The target is a DUF2922 family protein from Selenomonas sp., possibly a single domain of it.

Target sequence: MKTTLIIVLNLANGKTKDLSISALRADLTAEEVEKAVSKIVSTKFFLIDNAEVTGCKKAFFRTVEEKAILA

Starting minibinder sequence: SEERLYEALAALASITIALFPNVRVEFAREGEDVVVVDQDENGNLRFRRRPLKEKDKLKNGFLMRLVDEDGERDADGDLAFLARQMLKRLDQ

All structures here are computed rather than measured, so read every effect on binding as a prediction.

## Trial 1

Binder F81, in helix 2, lies against target K17, L19 and I48. What does F81->M do?

Result: The design ranks about the same, and the parent stays. Methionine only grazes target L19, which suggests that the ring's broader contact is dispensable.

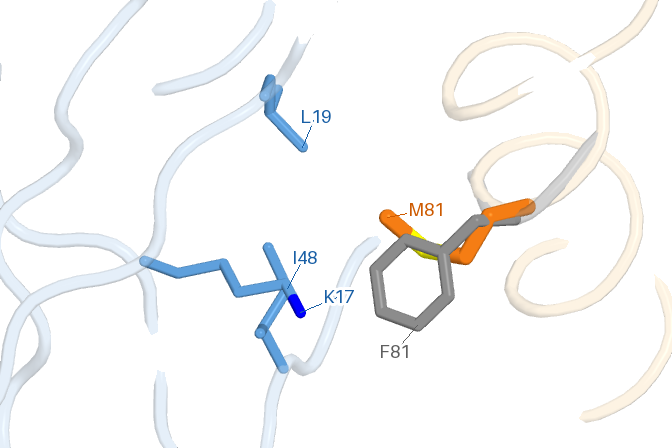
F81->M beside target K17, L19 and I48, with the old side chain gray, the new one orange and target residues blue. Only one of the repeated predictions is pictured each time, with dashes for its possible hydrogen bonds; the text goes by what most predictions agree on, which may be fewer bonds.

## Trial 2

Binder R4 brushes target F45, while binder F20, in a loop, rests on target I21 and L24. How do R4->Q and F20->Y fare together?

Result: Predicted affinity is essentially unchanged, and neither change is kept. Q4 settles against target F45, while Y20 retains target L24 and hydrogen-bonds to the backbone of S22. These gains may just offset the lost I21 contact.

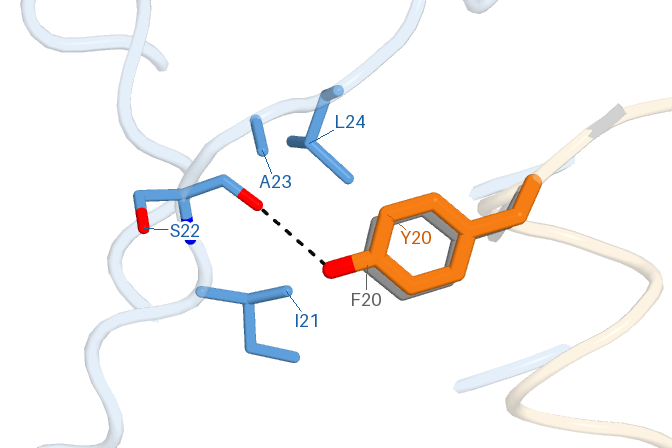
F20->Y with target I21, S22, A23 and L24.

## Trial 3

Binder E7 and A8, in helix 1, both contact target F45. What follows from E7->P with A8->R?

Result: The variant ranks better and becomes the parent. Both new residues still meet F45, binder A11 joins them, and binder L82 reaches target I40. Proline's ring and arginine's long hydrocarbon stem may suit an aromatic neighbor, though neither change can be credited separately.

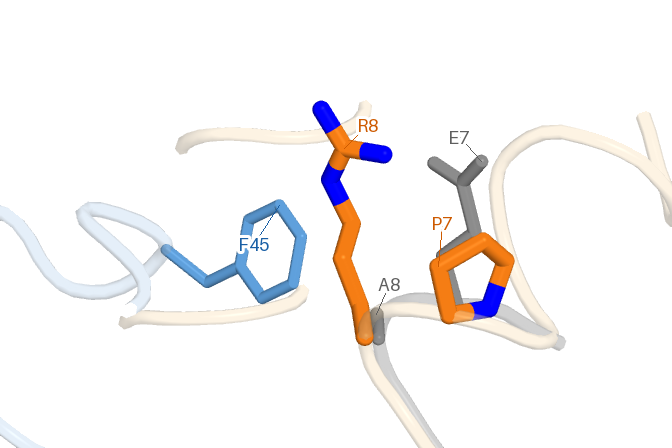
E7->P and A8->R beside target F45.

## Trial 4

Binder L19 nestles among target I21, L28 and A36, and binder L82 among target L19, I40 and F46. What happens with L19->E and L82->F?

Result: By the model, the design is far less likely to bind, so the parent stands. No reliable binding position emerges. Burying a charge among nonpolar residues, crowding them with a ring, or both could be responsible.

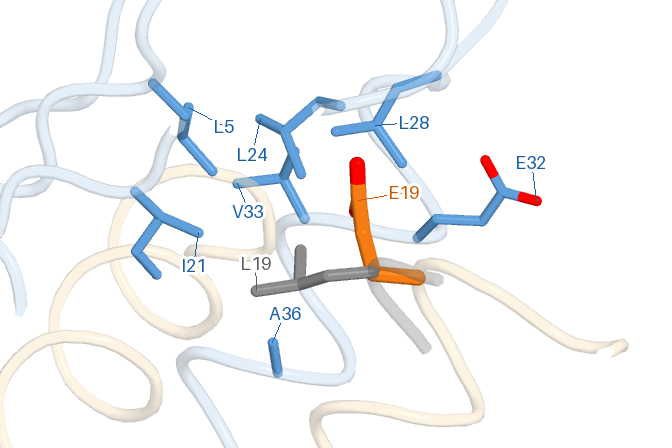
L19->E, overlaid on the parent's pose, near target I21, L28, V33 and A36.

## Trial 5

Binder I15 contacts target A36, K39, I40 and F46, while the binder's terminal Q92 skims target L47. What is the effect of I15->D with Q92->R?

Result: Predicted affinity decreases sharply, and both changes are dropped. The model cannot place the binder with confidence. Aspartate in a largely hydrophobic site is the likelier cause, though it is not tested alone.

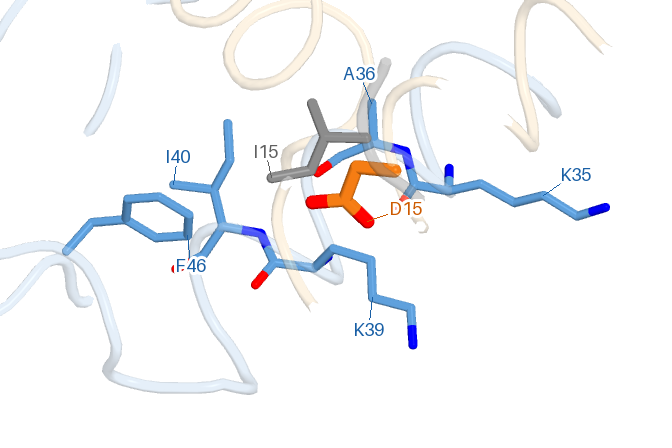
I15->D, overlaid on the parent's pose, near target A36, K39, I40 and F46.

## Trial 6

Binder R8 leans on target F45. How does R8->M compare?

Result: It ranks worse, so arginine stays. M8 still meets F45 and binder Q85 picks up target F46, but binder L82 loses target I40. Arginine's charge or reach may offer something beyond nonpolar contact.

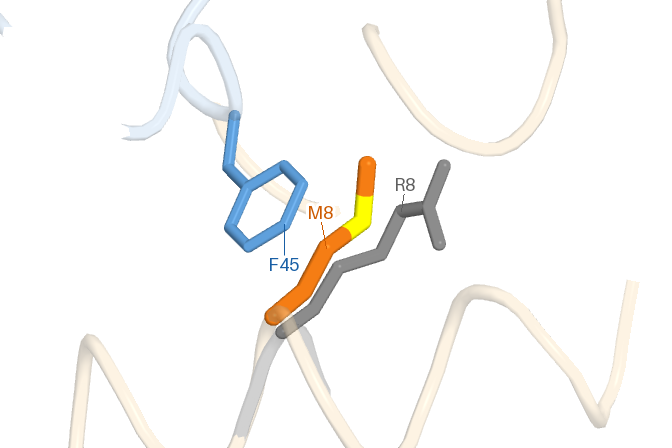
R8->M beside target F45.

## Trial 7

Binder A18 sits against target A36, and binder F20 against target I21 and L24. What do A18->F and F20->S do?

Result: The pair ranks far worse and is discarded. With no dependable model of the complex, the cause is uncertain: phenylalanine may crowd the target helix, or serine may give up useful contact.

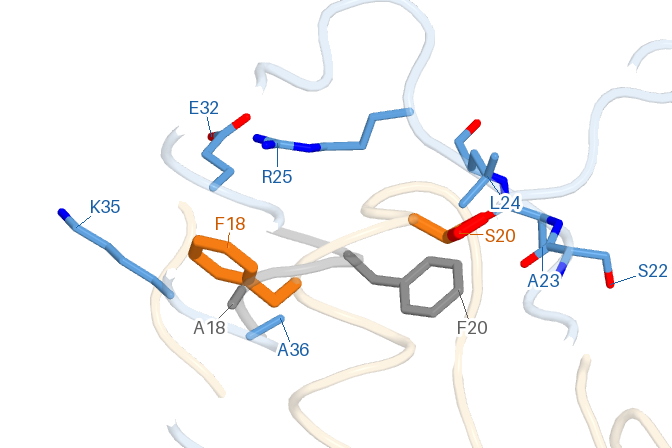
A18->F and F20->S with target S22, L24, R25, E32, K35 and A36.

## Trial 8

Binder R8 touches target F45, and binder A18 touches target A36. What comes of R8->K with A18->F?

Result: Binding is much less likely, by the model, and the parent is retained. Again the binder's placement is unresolved. Both trials containing F18 end this way, which implicates the rigid ring without isolating it.

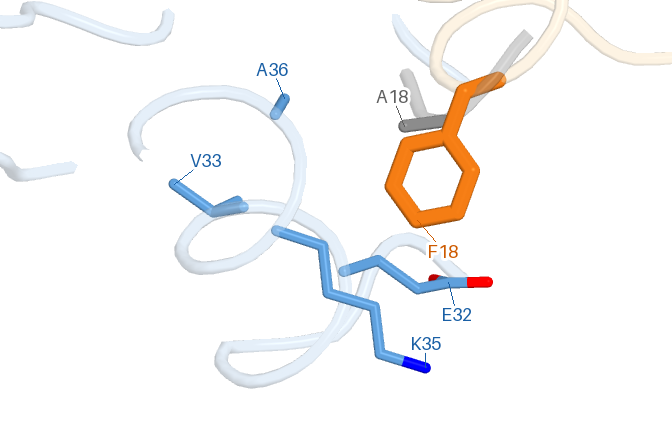
A18->F with target E32, V33, K35 and A36.

## Trial 9

Binder F20 lies on target I21 and L24. What does F20->Q do on its own?

Result: Predicted affinity increases, making this the parent. Q20 contacts target A23 and hydrogen-bonds to the backbone of S22, while binder L19 gains a backbone-to-backbone hydrogen bond with target R25. Binder A11 and A18 lose their contacts with target T43 and A36, respectively. Since Y20 also bonds to S22, the benefit may come from how glutamine lets the neighboring backbone settle.

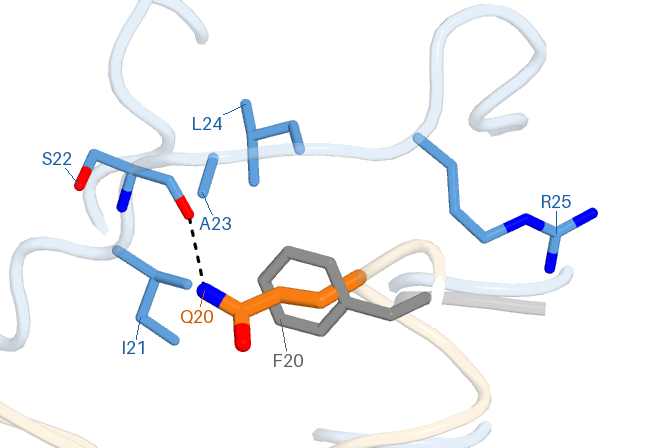
F20->Q with target I21, S22, A23, L24 and R25.

## Trial 10

Binder A18 now hydrogen-bonds through its backbone to target R25. How does A18->L fare?

Result: The change is predicted to destabilize the complex greatly, and the parent stays. L18 keeps the bond and adds target K35, A36 and K39, while binder D78 presses against target S20. These added contacts do not explain the decline.

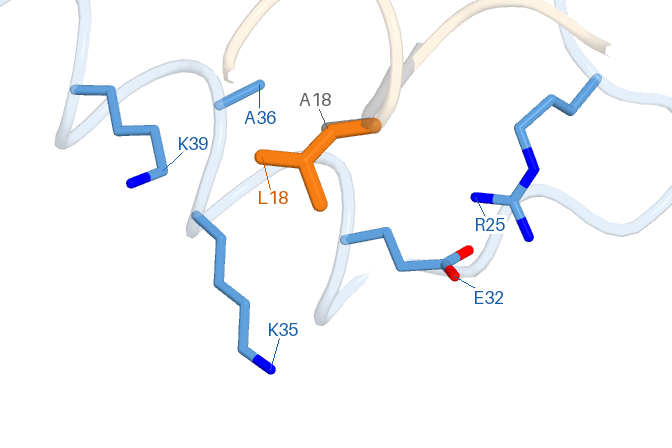
A18->L with target R25, E32, K35, A36 and K39.

## Trial 11

Binder A18 has its backbone bond to target R25, whereas binder D74, in a strand, makes no consistent contact with the target. What about A18->L together with D74->E?

Result: This combination ranks better and is carried forward as the parent. L18 keeps the R25 bond and lies along target E32, K35 and A36. E74 still has no lasting target contact, yet it is the only difference from trial 10. Its effect may be indirect, and the contacts do not reveal how.

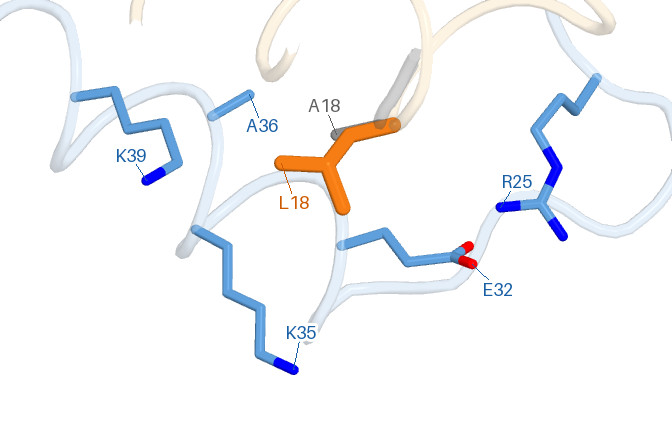
A18->L, from the paired change, with target R25, E32, K35, A36 and K39.

## Trial 12

Binder P7 and R8 both rest on target F45. What happens when P7->E and R8->A restore the starting residues?

Result: Predicted affinity decreases steeply, so P7 and R8 remain. Both positions still touch F45, but binder A11 loses it. Binder I15 loses target A36, and binder L18 trades target E32 for K39. The proline and arginine pair may therefore help seat all of helix 1.

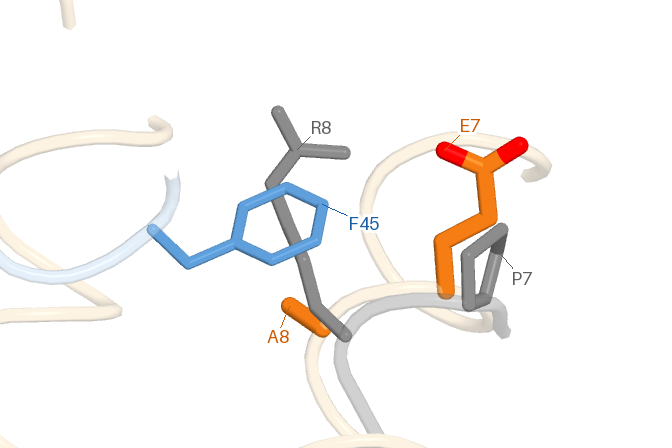
P7->E and R8->A beside target F45.

## Trial 13

Binder Q85, in helix 2, only grazes target F45, L47 and I48. What does Q85->N do?

Result: The variant ranks far worse and is set aside. N85 makes the same light contacts, so these do not explain the drop. Elsewhere, binder I15 loses target A36 and binder L18 gains target K39, possibly reflecting a shifted fit.

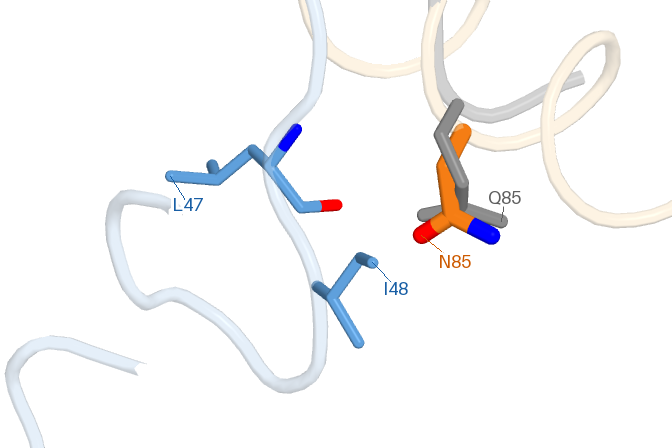
Q85->N with target L47 and I48.

## Trial 14

Binder R8 meets target F45, and binder L82 fits against target L19, I40 and F46. How do R8->Y and L82->V fare?

Result: The model makes binding far less likely, and neither change is kept. No trustworthy arrangement of the complex is found. Valine may be too short for this hydrophobic patch and suits helices less well, while losing arginine may add to the cost.

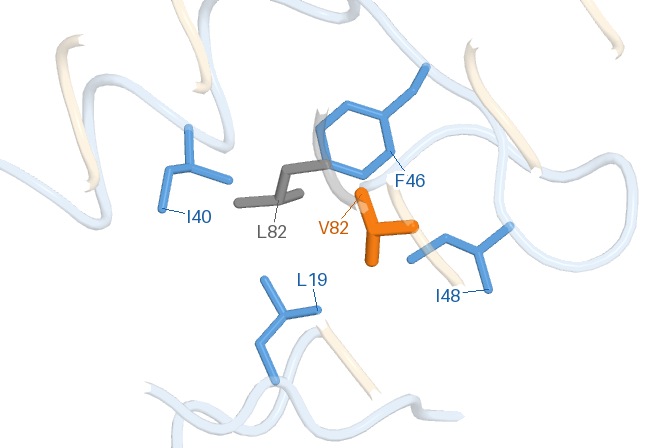
L82->V with target L19, I40, F46 and I48.

## Trial 15

Binder A11 sits against target F45. What follows from A11->M?

Result: Strong destabilization of the complex is predicted, so alanine stays. Methionine reaches target K39, T43, F45 and F46, but binder I15 loses target A36 and F46, and binder L82 loses target I40. Despite some contacts gained by helix 2, the longer side chain may wedge these central residues away.

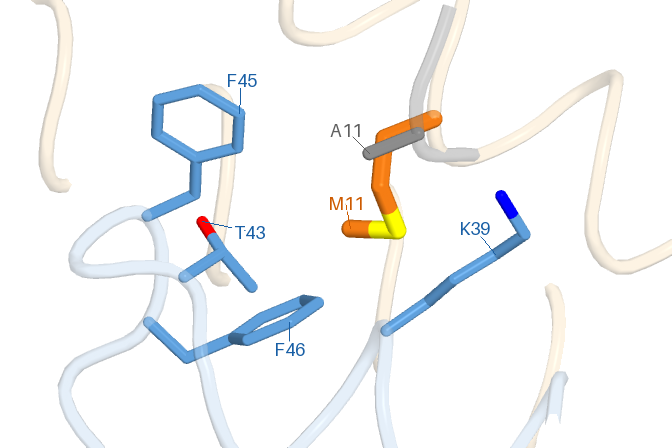
A11->M with target K39, T43, F45 and F46.

## Trial 16

Binder L12 lightly touches target F46, while binder L82 contacts target L19, I40 and F46. What do L12->F and L82->Y do?

Result: The design ranks far worse, leaving the parent in place. F12 makes no persistent target contact, and Y82 keeps target L19 but exchanges I40 and F46 for I48. Tyrosine may be too bulky or polar for leucine's niche, though F12 could also contribute.

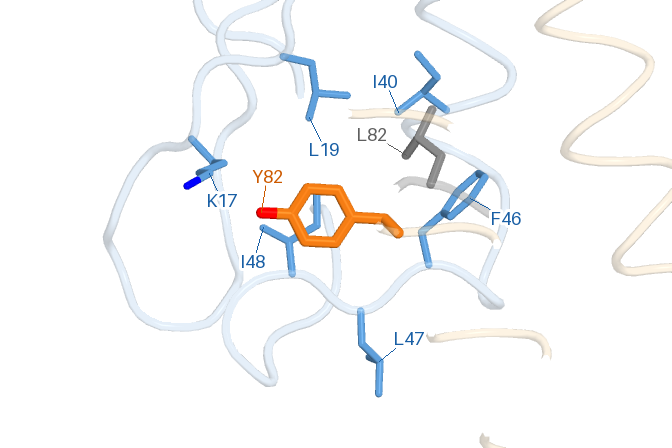
L82->Y with target L19, I40, F46 and I48.

## Trial 17

Binder I15 lies among target A36, K39, I40 and F46, and binder Q20 touches target A23 and bonds to the backbone of S22. What is the effect of I15->W with Q20->E?

Result: There is a large decrease in predicted affinity, and the parent is kept. The model settles on no clear binding mode. Tryptophan may overfill the site, although the new charge at position 20 cannot be ruled out.

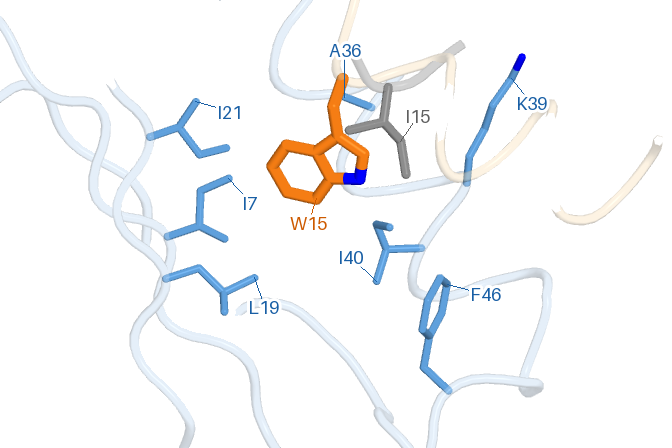
I15->W with target I21, A36, K39, I40 and F46.

## What the predictions favor

The best design is that of trial 11, which ranks far better than the start and has a confidently predicted interface. It carries E7->P, A8->R, A18->L, F20->Q and D74->E.

Final sequence: SEERLYPRLAALASITILLQPNVRVEFAREGEDVVVVDQDENGNLRFRRRPLKEKDKLKNGFLMRLVDEDGEREADGDLAFLARQMLKRLDQ

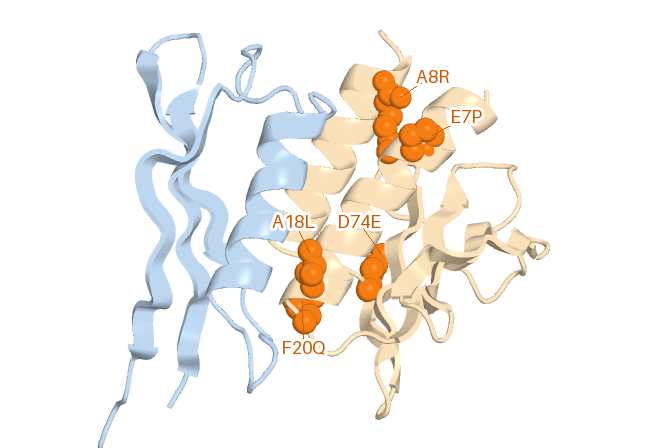
The whole final complex, with the target pale blue, the binder pale orange and side chains that differ from the start as orange spheres.

The predictions favor medium-sized aliphatic side chains at binder I15, L19 and L82, covering the hydrophobic surface that includes target L19, I21, L28, A36, I40 and F46. Around target F45, they favor binder P7 with R8 and a small A11.

Polar contacts border this core. Glutamine is preferred at binder position 20, where it bonds to the backbone of target S22. Binder D78 and R89, never varied, bond to the backbones of target S20 and K44, and R89 forms a salt bridge with target E52. Binder L18 is favored only alongside E74, position 85 prefers glutamine to asparagine, and position 81 tolerates methionine.

The predictions argue against methionine at binder positions 8 and 11. On the evidence of paired changes only, they also disfavor acidic residues at 15 and 19, aromatic rings at 15, 18 and 82, and valine at 82. A side chain that touches more of this target does not necessarily raise predicted affinity.